The target is an archaeal DUF3795 domain-containing protein, or possibly one domain of it.

Target sequence: MAEAIAYCGLDCSKCDAFIATQTEDLERMEQIAERWTRELGAQFTAQDTVCGGCLSSRISGWCQRICLIRPCAEKRGVETCAHCSDYQCEKLERFLSDEPKAREYLEATKKSLLDTN

Starting nanobody, numbered sequentially along the chain: QVQLQESGGGLVQAGGSLRLSCAASGYTDTIYAVGWYRQAPGKEREFVAAINIYGGTNYADSVKGRFTISRDNAKNTVYLQMNSLKPEDTAVYYCAATTPYSPDRKYWGQGTQVTVSS

Nothing here was measured: every structure and outcome is a computed prediction.

## Positions 50 and 104

What happens when the binder's Ala50 goes to Gly and Asp104 to His?

The variant ranks about the same, and the starting design remains the incumbent. In CDR2, Gly50 gives up alanine's contact with target Glu39. In CDR3, His104 rests against target Cys15, replacing a salt bridge to Arg35 and a hydrogen bond to the Asp16 backbone. These polar links may be dispensable, or the new contact may compensate.

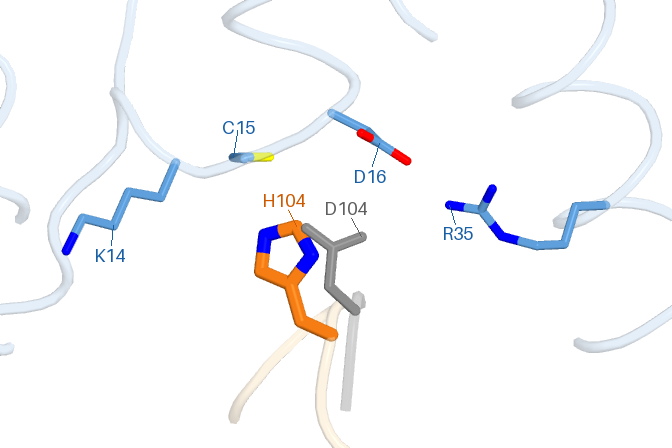
Asp104 to His near target Cys15, Asp16 and Arg35, with the old side chain gray, the new one orange and target residues blue. In every panel, a dashed line is a polar contact in that particular model; the text follows the consensus of the predictions, so the two can differ.

## Positions 30 and 100

How does the binder fare with Thr30 to Trp and Pro100 to Leu?

The ranking is essentially unchanged, so the incumbent stays. In CDR1, Trp30 meets target Leu68, Glu90 and Lys91, where threonine touched Arg94. Leu100 in CDR3 loses target Ile66 but adds a backbone hydrogen bond with Leu68. Meanwhile, binder Asp29 loses its salt bridge to target Arg94, and binder Tyr101 leaves target Leu68 and Ile69. Gains and losses plausibly cancel.

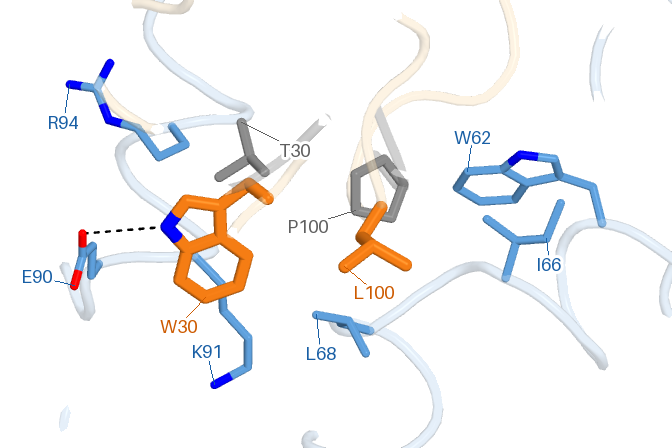
Thr30 to Trp and Pro100 to Leu, with target Ile66, Leu68, Glu90, Lys91 and Arg94.

## Positions 100 and 105

What follows from mutating the binder's Pro100 to Glu and Arg105 to Tyr?

The calculation disfavors the pair, which is dropped. Glu100 keeps proline's contacts with target Ile66 and Leu68, but puts a carboxylate beside these hydrophobic residues. Arg105 only grazed target Asp98 and Glu99; tyrosine lies against Asp98 but removes a positive charge near both acids. Either change could be the cost.

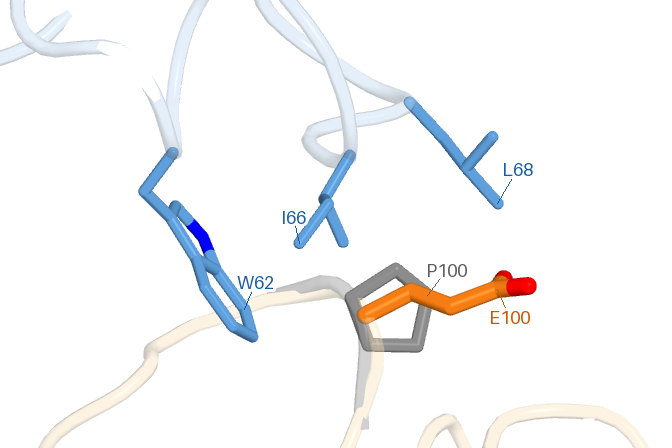
Pro100 to Glu beside target Trp62, Ile66 and Leu68.

## Positions 32 and 101

What is the effect of Tyr32 to Thr together with Tyr101 to Phe in the binder?

This variant ranks worse and is set aside. Tyr32 in CDR1 covered target Leu40 and Ile66, which the shorter threonine scarcely reaches. Phe101 retains target Ile69, Lys91 and Phe95, exchanging Leu68 for Arg94. The lost hydrophobic cover at 32 is the likelier cause, though the mutations are not separated.

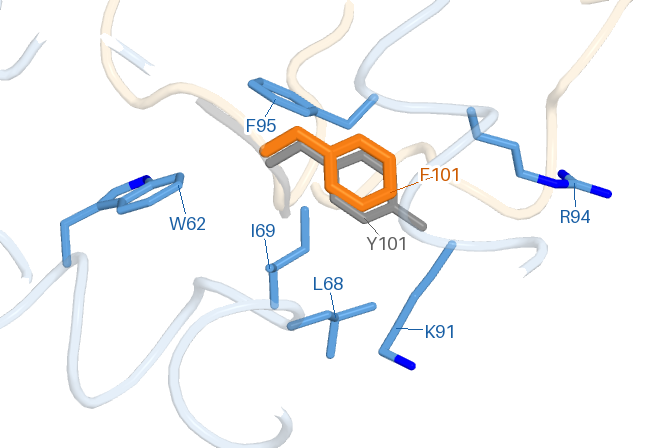
Tyr101 to Phe among target Leu68, Ile69, Lys91, Arg94 and Phe95.

## Positions 29 and 101

Suppose the binder's Asp29 becomes Gln and Tyr101 becomes Leu. What results?

The pair is expected to hurt, and the incumbent stands. Gln29 forms a hydrogen bond to target Arg94 in place of the salt bridge. Leu101 keeps target Phe95 but abandons Leu68, Ile69 and Lys91 for Leu10 and Glu99. A branched aliphatic side chain may span this patch less well than a flat ring.

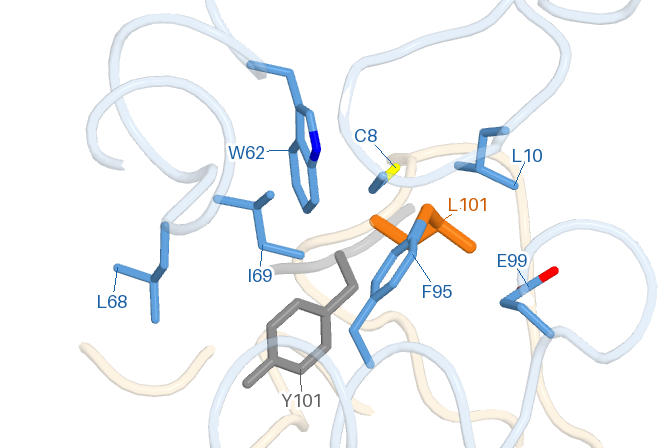
Tyr101 to Leu, with target Leu10, Leu68, Ile69, Phe95 and Glu99.

## Positions 101 and 102

How does Tyr101 to Phe do alongside Ser102 to Asn in the binder?

The calculation favors this variant, and it becomes the incumbent. Phe101 sits against target Ile69, Arg94 and Phe95, without tyrosine's contacts to Leu68 and Lys91. Ser102 only brushed target Trp62 and Glu99, whereas the longer asparagine reaches Leu10 and hydrogen-bonds to Glu99. Those additions could explain the gain, though phenylalanine may share the credit.

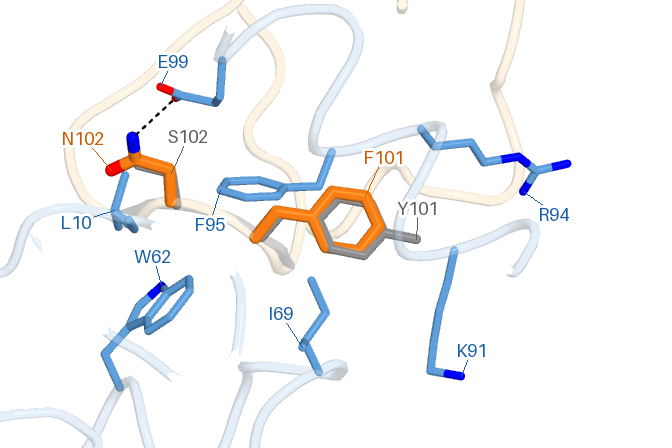
Tyr101 to Phe and Ser102 to Asn, with target Leu10, Ile69, Arg94, Phe95 and Glu99.

## Positions 52 and 100

What do Asn52 to Leu and Pro100 to Leu do to this binder?

The variant ranks far worse and is discarded. Asn52 in CDR2 hydrogen-bonded to the backbone of target Leu40 and Gly41, which leucine's side chain can only lean against. Leu100 largely withdraws from target Ile66 and Leu68, losing the backbone hydrogen bond to Leu68 that proline makes in the incumbent. Binder Arg105 also loses a salt bridge to target Glu99. Loosening two loops at once may account for the large drop.

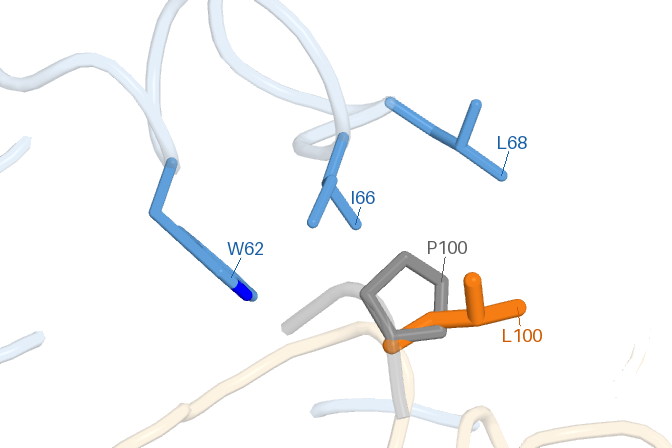
Pro100 to Leu near target Trp62, Ile66 and Leu68.

## Position 56

What comes of mutating only the binder's Gly56 to Arg?

The mutation is expected to help and is carried forward. This CDR2 glycine hardly reached target Gly41, while arginine lies against it. Nearby, binder Asn58 gains a hydrogen bond to the target's Arg38 backbone, and binder Asn52 loses its bond to Gly41. No salt bridge appears, so the benefit may come from covering more surface.

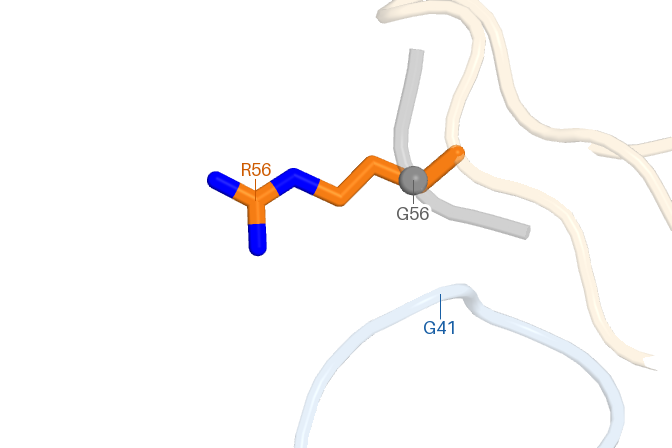
Gly56 to Arg beside target Gly41.

## Positions 27 and 100

Where does the binder rank with Tyr27 to Phe and Pro100 to Leu?

It ranks worse, so neither mutation is kept. Phe27 in CDR1 holds on to target Arg94 but loses Ser97. Leu100 still touches target Ile66 and Leu68, but lacks the backbone hydrogen bond to Leu68. Leucine made that bond in the variant with Trp30, so its effect seems to depend on the surrounding residues.

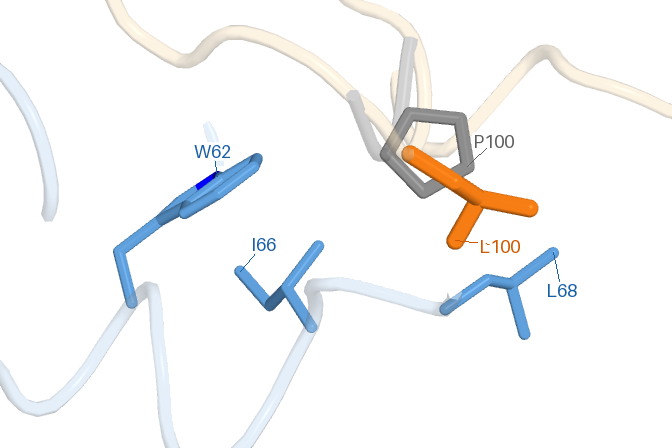
Pro100 to Leu, shown with target Trp62, Ile66 and Leu68.

## Positions 101 and 102 again

What if the binder's Phe101 goes to Ala and Asn102 to Lys?

This is strongly disfavored, and the incumbent is retained. In the incumbent the ring spans target Leu68, Ile69, Arg94 and Phe95; alanine reaches only Phe95. Binder Pro100 also loses its backbone bond with target Leu68. Lys102 keeps target Leu10 and forms a salt bridge with Glu99, so the emptied hydrophobic patch is the more plausible culprit.

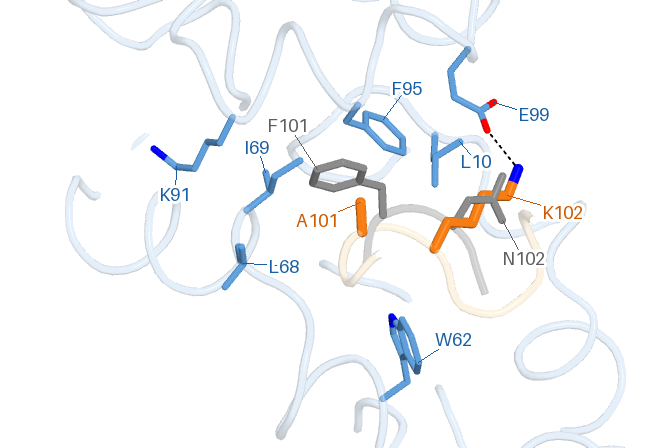
Phe101 to Ala and Asn102 to Lys, with target Leu10, Leu68, Ile69, Phe95 and Glu99.

## Position 33

How does the binder respond to Ala33 to Ser?

The calculation sees little difference, and alanine stays. It makes only glancing contact with target Glu39 and Leu40, while serine hydrogen-bonds to the Glu39 backbone. The new bond may merely repay the cost of taking the hydroxyl out of water.

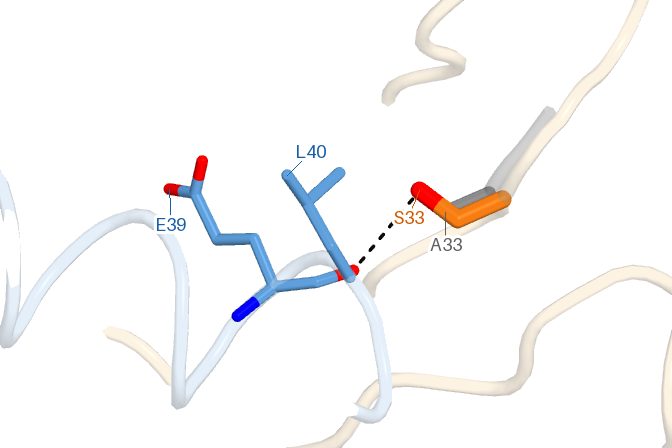
Ala33 to Ser next to target Glu39 and Leu40.

## Positions 103 and 105

What is predicted for the binder's Pro103 to Phe with Arg105 to Gly?

The pair is expected to hurt badly and is dropped. Phe103 keeps proline's contact with target Trp62 and adds Leu10 and Cys15. Gly105 forfeits arginine's salt bridge to target Glu99 and hydrogen bond to the Asp98 backbone. Binder Asn102 also loses its contacts. Removing a rigid proline while adding a flexible glycine may unsettle CDR3.

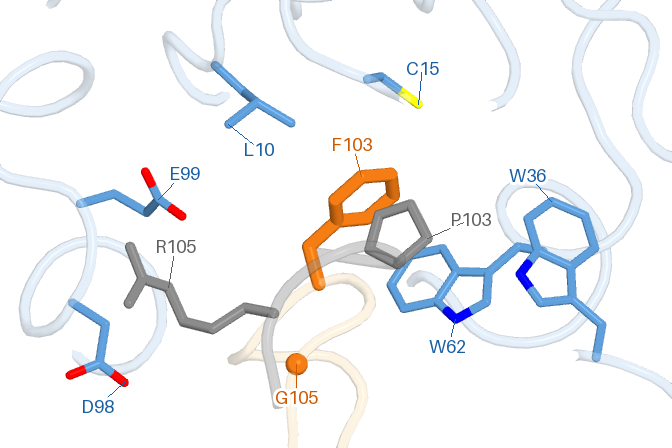
Pro103 to Phe and Arg105 to Gly, with target Leu10, Cys15, Trp62, Asp98 and Glu99.

## Positions 29 and 102

How do Asp29 to Arg and Asn102 to Trp affect the binder?

The variant ranks worse, leaving the incumbent in place. Reversing the charge at 29 swaps partners: arginine forms a salt bridge with target Glu90 but now faces a like charge in Arg94. Trp102 touches target Leu10 and Glu99 without asparagine's hydrogen bond. Losing that bond may matter, although the charge reversal could also contribute.

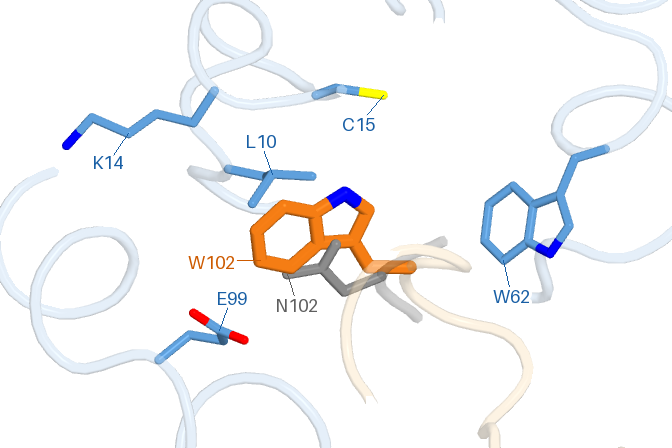
Asn102 to Trp near target Leu10, Trp62 and Glu99.

## Positions 32 and 104

What happens with the binder's Tyr32 to Phe and Asp104 to Pro?

The variant ranks far worse and is not kept. The prediction cannot place it reliably on the target, so no new contacts can explain the result. Tyr32 lay against target Leu40 and Ile66, and Asp104 engaged Cys15, Asp16 and Arg35. Proline might distort CDR3, but the missing hydroxyl at 32 cannot be excluded.

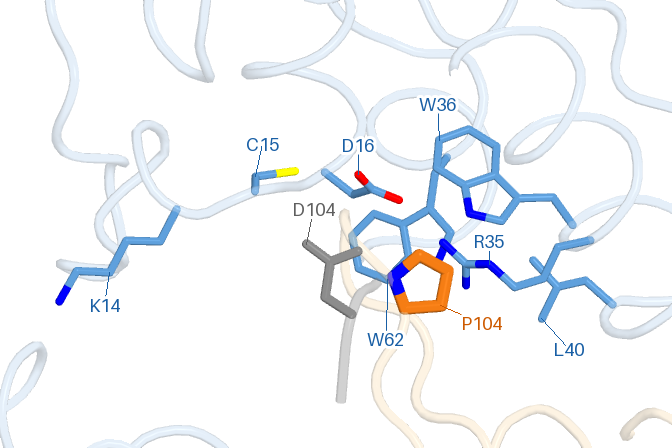
Asp104 to Pro, laid onto the incumbent's pose, near target Cys15, Asp16 and Arg35.

## Positions 100 and 104

What is the result of Pro100 to Arg and Asp104 to Glu in the binder?

The variant ranks better and takes over as the incumbent. Arg100 preserves proline's contacts with target Ile66 and Leu68, including the backbone bond to Leu68, and adds a hydrogen bond to the Ile66 backbone. Glu104 still touches target Cys15 and Asp16 and bonds to the Asp16 backbone. It loses the Arg35 salt bridge, but also the close approach of like charges with Asp16. Either the added bond or the eased repulsion could be responsible.

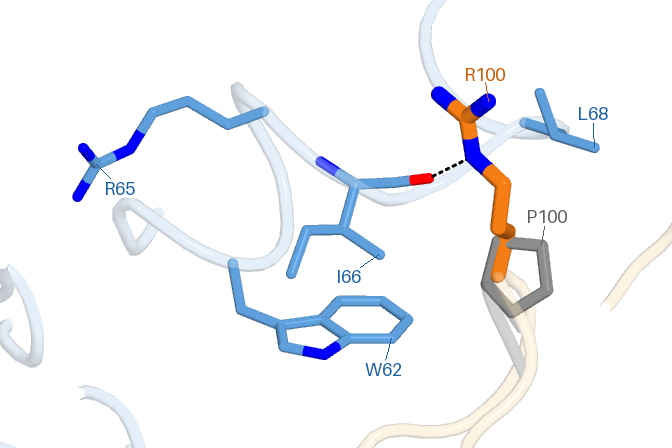
Pro100 to Arg beside target Arg65, Ile66 and Leu68.

## Position 29

What does the binder's Asp29 to Ser do by itself?

The ranking barely moves, and aspartate is retained. Serine loses the salt bridge to target Arg94 and finds no lasting replacement. That bridge therefore appears to contribute little, hinting that the earlier declines with Gln29 and Arg29 involved more than its loss.

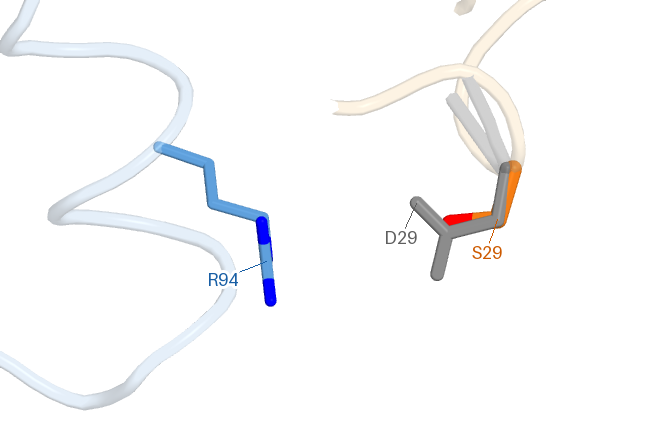
Asp29 to Ser near target Arg94.

## The resulting design

The best design carries Gly56 to Arg, Pro100 to Arg, Tyr101 to Phe, Ser102 to Asn and Asp104 to Glu. It ranks far better than the start, with a confidently predicted interface.

Final sequence: QVQLQESGGGLVQAGGSLRLSCAASGYTDTIYAVGWYRQAPGKEREFVAAINIYGRTNYADSVKGRFTISRDNAKNTVYLQMNSLKPEDTAVYYCAATTRFNPERKYWGQGTQVTVSS

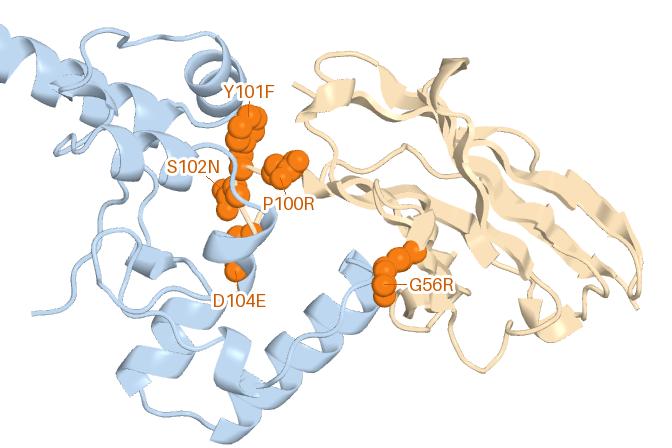
The whole final complex, with the target pale blue, the binder pale orange and the mutated side chains as orange spheres.

The predictions favor a binder whose CDR3 carries much of the interface. They favor an aromatic ring at 101 against target Leu68, Ile69 and Phe95, and a polar side chain such as Asn at 102 reaching target Leu10 and Glu99. The best design also has Arg100 bonding to the target backbone at Ile66 and Leu68, Pro103 against target Trp62, Glu104 at target Asp16, and Arg105 paired with target Glu99.

Outside CDR3, the predictions favor Tyr32 over target Leu40 and Ile66, Asn52 bonding to the target's Leu40 backbone, and Arg56 over target Gly41. Unvaried framework residues Tyr37 and Phe47 meet target Glu39. Binder positions 29 and 33 tolerate serine, and the salt bridges from 29 and 104 appear optional.

The predictions argue against shrinking the rings at 32 or 101, removing Arg105, or placing Leu at 52, Glu at 100, Trp at 102 or Pro at 104. Each of these warnings comes from paired mutations, so among the preferences only the gain from Arg56 can be assigned to a single residue.